Student: What is the target, and where does the binder sit?

Tutor: It is a polyketide cyclase from Pseudomonadota, possibly a single domain. The binder, a nanobody, lies against the target's helix from Q120 to A135 and the loops around P34, M56, M83 and F116. The structures and every verdict on binding come from a model's predictions, not measurements.

Student: The target sequence is: MGNMNLKIQRDFDFPIARVWDVLGDFGNIGWGAPGIQVDQIGTGPGMTRRLHMPGMEPIDEVLEAIDHSARRFSYTIPRGMPMPITNYRAEVELESLGDDRCRVHWGAVGDATGDFTGEQAAEILNGAYAQMLDALNAHLSQG

The starting nanobody, our first parent, is: QVQLQESGGGLVQAGGSLRLSCAASGNINNSYDTGWYRQAPGKEREFVAAIYHKDLTNYADSVKGRFTISRDNAKNTVYLQMNSLKPEDTAVYYCASLVFGYWGQGTQVTVSS

A model of the two together, with the target as the first chain:
Amino acid sequence: MGNMNLKIQRDFDFPIARVWDVLGDFGNIGWGAPGIQVDQIGTGPGMTRRLHMPGMEPIDEVLEAIDHSARRFSYTIPRGMPMPITNYRAEVELESLGDDRCRVHWGAVGDATGDFTGEQAAEILNGAYAQMLDALNAHLSQG
Amino acid sequence: QVQLQESGGGLVQAGGSLRLSCAASGNINNSYDTGWYRQAPGKEREFVAAIYHKDLTNYADSVKGRFTISRDNAKNTVYLQMNSLKPEDTAVYYCASLVFGYWGQGTQVTVSS
């Protein structure tokens, strides 16, 4: 058992404003979870994107804070976390690399559950983050 | 469009074995996070097993030691080997892409006593 800590980054060949239009719209996660029905509950900090799972309790992802000028937000997953991690808290921040490029920073902390170490839990999350960032790039490339 | 298709279900006597397959089509890659779930009549769908990044695996306590999840990246397919089957394993088994939220239509497993 141990603390899980992950920080990754990935560069995108798109203007920072275009990437923020997608990521900063917290309730719209269809680009990254296209198979899931998502309900937006509330707006702004404290809002929930509720991801419905057939025959199971939903996943609730709750916006903790958002700063549109700094292009940064943080969120938690208090219910339904699908990975062996509890007390999950994540932060996303964008960094400009010029007019047509930017960098997404994505970090998280939490506690590994089951028989996983913190390092193993971080590796699992790293894989999920990589798939989400691939989906983001594909979404941006479509239009 | 991404599709997940389960196969390999059927009727088997207690103590027997079955191997389920989950084949993915489209641009989804089963080499990352794929799970198996099951749902018996009148019950909520429950976790059975998952295979994650770097082949890390997780199992529900009720199936540990009897079921094995694995994958073949060349075939974009995830497998669930089910041994020492019991009547309480009877359910519809679903595979799911854990990141993207796609689900298959399910395959029936019936274990007779």

Numbering runs sequentially along each chain, not by an antibody scheme. What does N to H at binder position 58 do?

Tutor: By the model, binding is about as likely as before. Either side chain rests against target F116 from CDR2, and although binder Y52 now also touches F116, the parent stays.

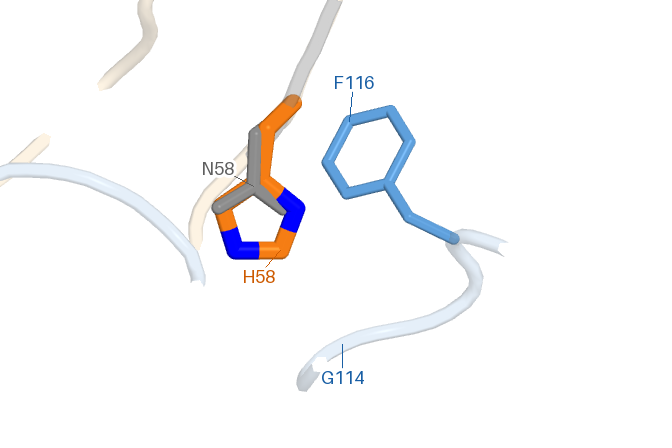
N to H at position 58 near target G114 and F116, with the old side chain gray, the new one orange and target residues blue. Only one of the repeated predictions is pictured each time, with dashes for its possible hydrogen bonds; the text goes by what most predictions agree on, which may be fewer bonds.

Student: And G to L at position 101, in CDR3?

Tutor: This variant is more likely to bind, by the model, and becomes the parent. Glycine, having no side chain, only grazes target G35 and I36. Leucine reaches target I36, L51, M53 and I59, probably filling empty space in that hydrophobic cluster.

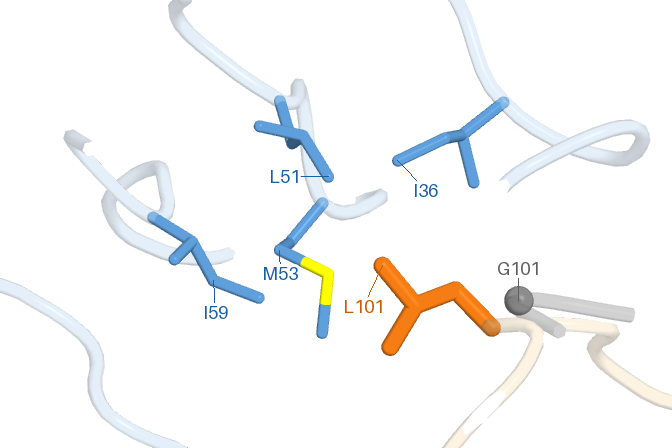
G to L at position 101, with target I36, L51, M53 and I59.

Student: What about D to N at 33, H to Y at 53, T to I at 57 and V to T at 99?

Tutor: The predicted chance of binding rises, and all four carry forward. In CDR1, N33 trades aspartate's contact with target M83 for a hydrogen bond to the target's I124 backbone. T99 keeps valine's packing on target A128, Q131 and M132, while adding a hydrogen bond to Q131. Positions 53 and 57 keep their contacts. The new bonds may explain the gain, but no substitution is isolated.

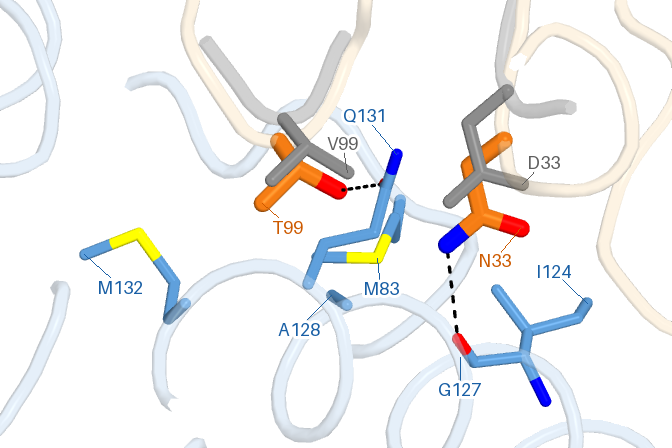
V to T at 99 and D to N at 33, with target M83, I124, A128 and Q131.

Student: Next, Y to H at 32, L to I at 56 and I to S at 57?

Tutor: The model finds this less likely to bind, so the parent stands. Local contacts largely survive, but framework R45 loses its hydrogen bonds to the backbone of target P54 and G55. That may outweigh gains such as a salt bridge from binder K54 to target E123.

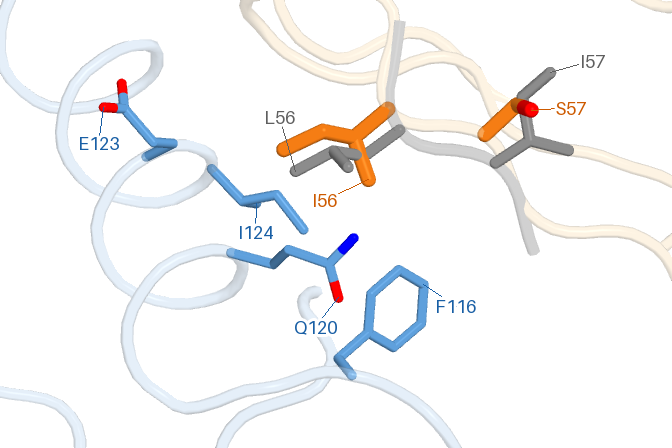
L to I at 56 and I to S at 57, with target F116, Q120 and I124.

Student: How does N to L at position 30 fare?

Tutor: The prediction hardly moves, and the parent is kept. Neither version of this CDR1 residue touches the target steadily.

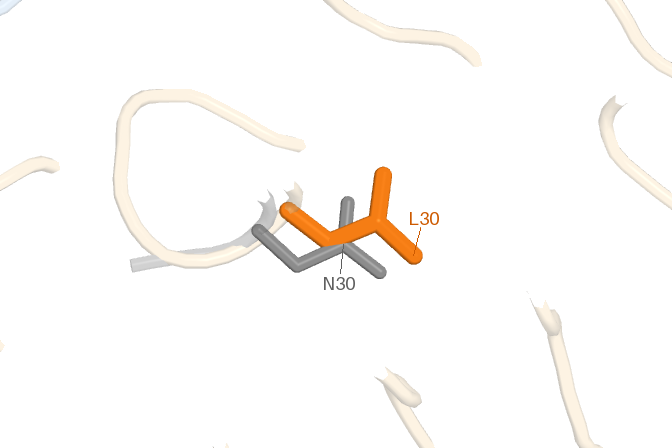
N to L at position 30, with no target residue close enough to draw.

Student: Suppose CDR2 takes Y to K at 52, Y to F at 53 and L to Y at 56?

Tutor: Binding becomes far less likely in the model, and the variant is dropped. The nanobody docks differently. Y52 and L56 cover target F116 and I124 in the parent, whereas K52 and Y56 make no steady contact and F53 moves onto that patch. Charged lysine plausibly suits this greasy surface poorly, though it doesn't change alone.

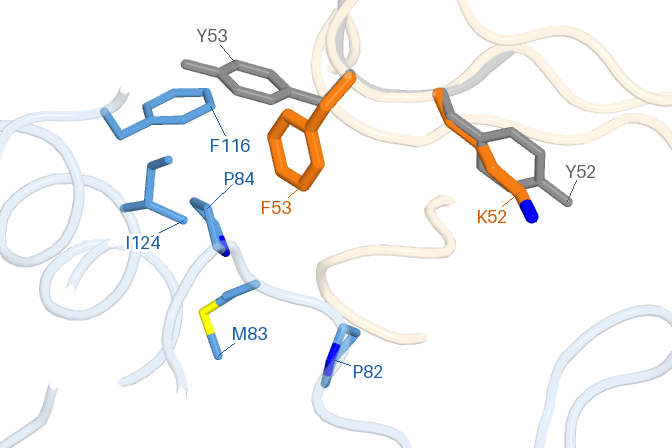
Y to F at 53 and Y to K at 52, the old binder overlaid on the new pose, with target P84, F116 and I124.

Student: What of N to L at 30, N to E at 58 and F to L at 100?

Tutor: Together they make binding more likely, by the model, giving a new parent. L30 still makes no steady contact, E58 still meets target F116, and L100 keeps target Q131 while giving up phenylalanine's contacts with M132 and A135. Binder Y102 picks up target P34, but that also happens with L30 alone, to no benefit. The contacts don't explain this gain.

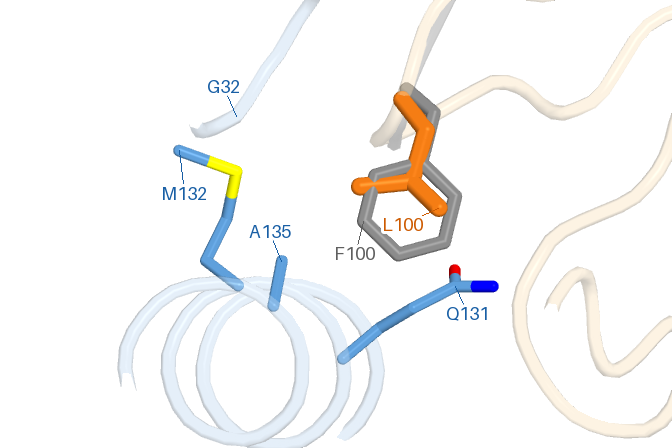
F to L at position 100, with target Q131, M132 and A135.

Student: Then N to R at 29, L to R at 98, T to F at 99 and L to G at 100?

Tutor: That is far less likely to bind, the model says, and is set aside. CDR3 shifts: F99 moves toward target P82 and M83, and L101 loses target L51 and M53. The hydrogen bonds from positions 29 and 99 to target Q131 vanish. A bulky ring beside a flexible glycine may unsettle the loop.

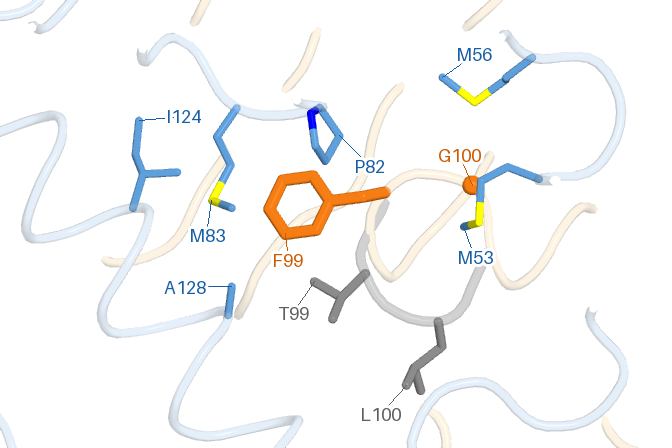
T to F at 99 and L to G at 100, the old binder overlaid on the new pose, with target M53, P82, M83 and A128.

Student: And Y to W at 32, Y to F at 53 and L to V at 56?

Tutor: The modelled likelihood of binding falls sharply, so the parent remains. W32 still lies along the helix but lacks tyrosine's hydrogen bond to target D134. F53 touches more of the helix, V56 keeps leucine's partners, and binder Y52 loses target F116. Those two losses may matter, though they hardly explain so large a drop.

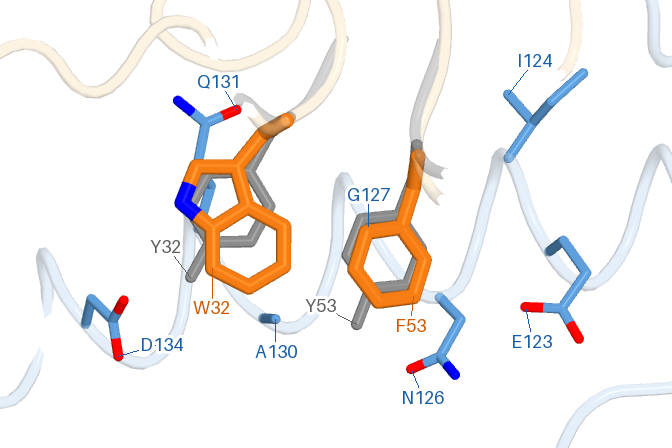
Y to W at 32 and Y to F at 53, with target E123, G127, Q131 and D134.

Student: What happens with N to D at 33, Y to H at 53, T to I at 99 and L to F at 100?

Tutor: By the model it is less likely to bind, and it is not kept. Hydrogen bonds go from position 33 to target I124, and from 29 and 99 to target Q131. Aspartate cannot donate a bond as asparagine does, and isoleucine lacks threonine's hydroxyl. The wider packing of F100 apparently doesn't compensate.

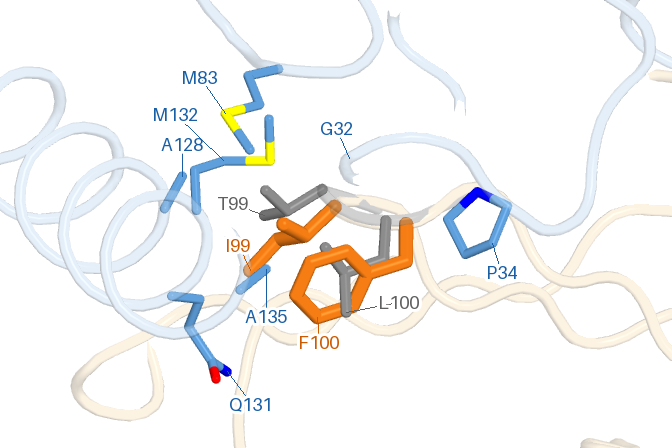
L to F at 100 and T to I at 99, with target P34, Q131, M132 and A135.

Student: How about I to L at 57, L to V at 101 and Y to I at 102?

Tutor: Predicted binding is essentially unchanged, as is the parent. V101 reaches the same four target residues as leucine, I102 still meets target P34, and position 57 still only brushes target F116.

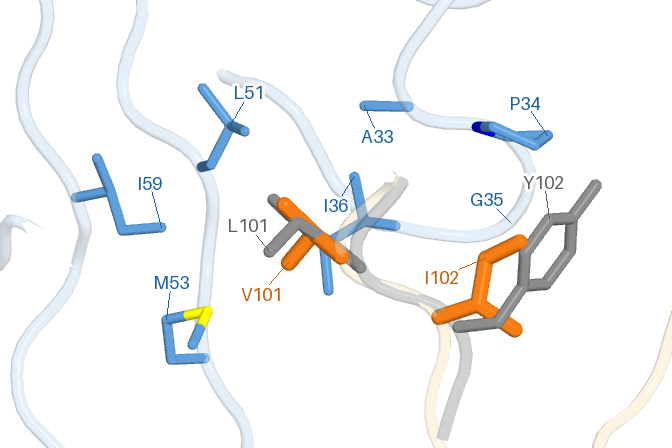
L to V at 101 and Y to I at 102, with target P34, I36, L51, M53 and I59.

Student: And S to T at 97, L to M at 100 and L to F at 101?

Tutor: The model rates binding about equally likely, so nothing carries forward. T97 has no steady contact, M100 adds target P34 and A135, and F101 adds target P82. Extra packing here seems to bring little.

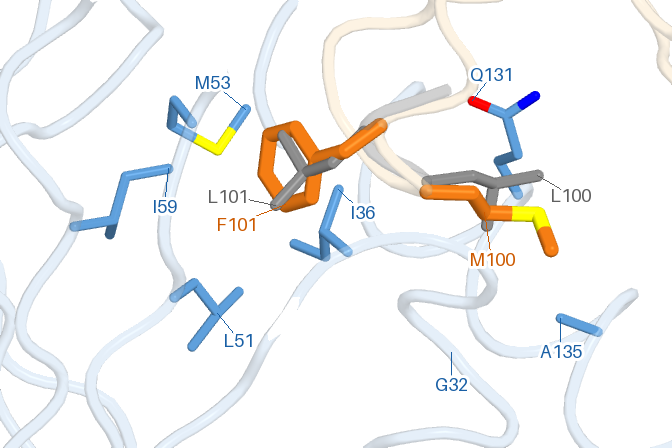
L to F at 101 and L to M at 100, with target I36, L51, Q131 and A135.

Student: What does L to Q at position 101 do?

Tutor: It leaves the predicted odds about level, and the parent keeps leucine. Glutamine loses target L51 but still contacts I36, M53 and I59. Occupying this space may matter more than being strictly hydrophobic.

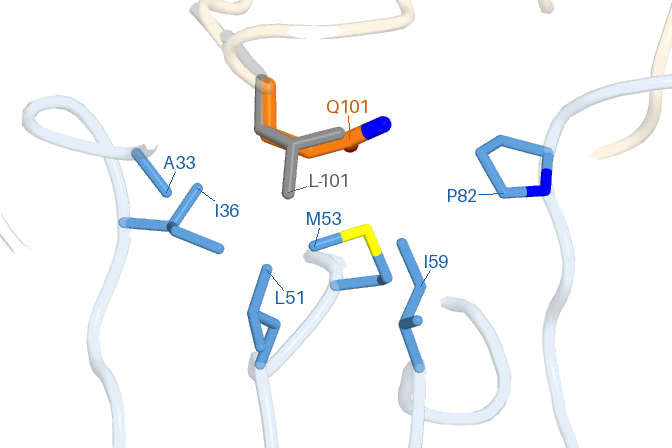
L to Q at position 101, with target I36, L51, M53 and I59.

Student: And N to W at position 33?

Tutor: Binding is less likely, by the model, so asparagine stays. Tryptophan leans on target P82 and M83 and forfeits the bond to the target's I124 backbone, which may be worth more than that packing.

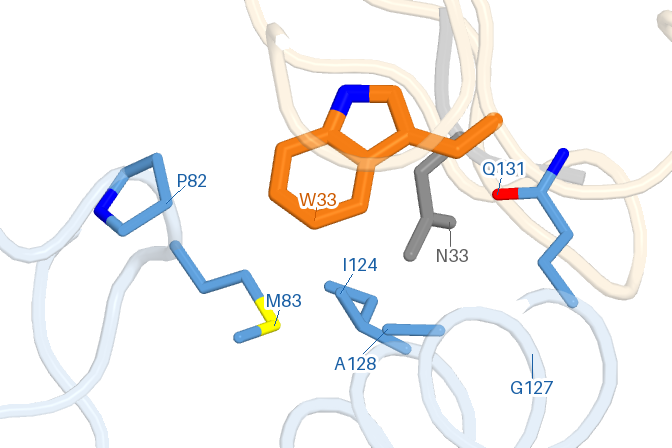
N to W at position 33, with target P82, M83 and I124.

Student: What about N to Y at position 33?

Tutor: The model judges this less likely to bind too, and the parent holds. Tyrosine packs against target P82 and M83 and hydrogen bonds to the P82 backbone instead of I124. The particular bonding partner, or a compact side chain, seems to count.

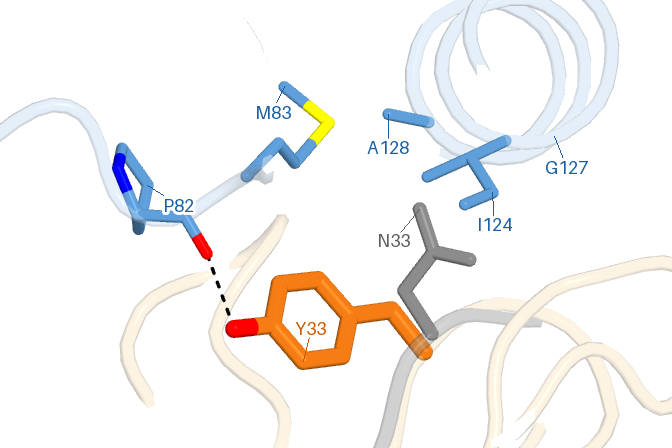
N to Y at position 33, with target P82, M83 and I124.

Student: And N to L at 29, Y to M at 32 and Y to L at 53?

Tutor: The computed chance of binding drops, and these are discarded. L29 keeps its bond to target Q131, which uses the binder's backbone. But M32 loses the bond to target D134, L53 slides from target G127 to E123, and binder L100 leaves target Q131. The missing tyrosine hydroxyl at 32 may contribute.

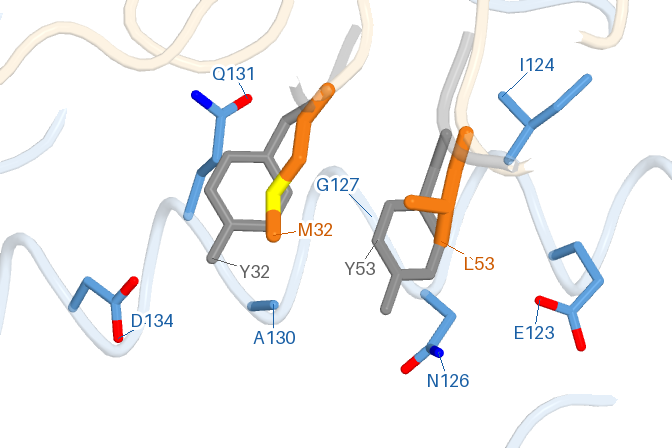
Y to M at 32 and Y to L at 53, with target E123, G127, Q131 and D134.

Student: Which design is best overall?

Tutor: The one carrying L30, N33, Y53, I57, E58, T99, L100 and L101. By the model it is far more likely to bind than the start, with a confidently predicted interface. Its sequence is: QVQLQESGGGLVQAGGSLRLSCAASGNINLSYNTGWYRQAPGKEREFVAAIYYKDLIEYADSVKGRFTISRDNAKNTVYLQMNSLKPEDTAVYYCASLTLLYWGQGTQVTVSS

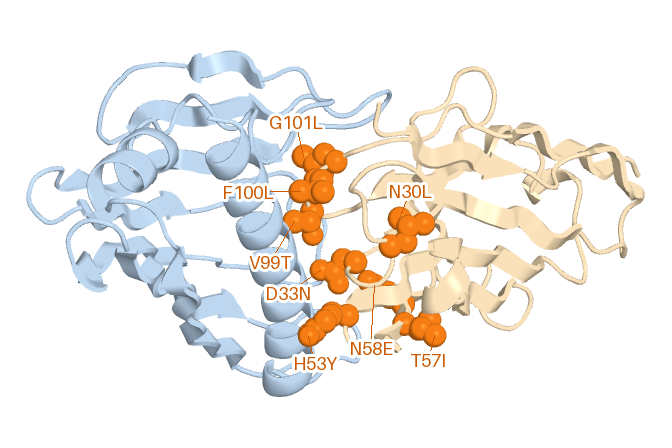
The final complex, target pale blue and binder pale orange, with side chains that differ from the start as orange spheres.

Student: So what does this target want from a binder?

Tutor: The predictions favor a side chain at binder 101 that reaches the cluster around target I36, M53 and I59, with leucine, valine, phenylalanine and glutamine all serving. Along the helix they favor hydrogen bonders: N33 to the target's I124 backbone and, on evidence from combined substitutions, T99 to target Q131 and Y32 to target D134. Binder Y52 and L56 supply nonpolar cover for target F116 and I124, while framework Y37, R45 and W103 hold the target loop around M56.

They argue against glycine at 101 and large aromatics at 33. Less certainly, avoid lysine at 52, bulk at 99 beside glycine at 100, and replacing either tyrosine at 32 or 53.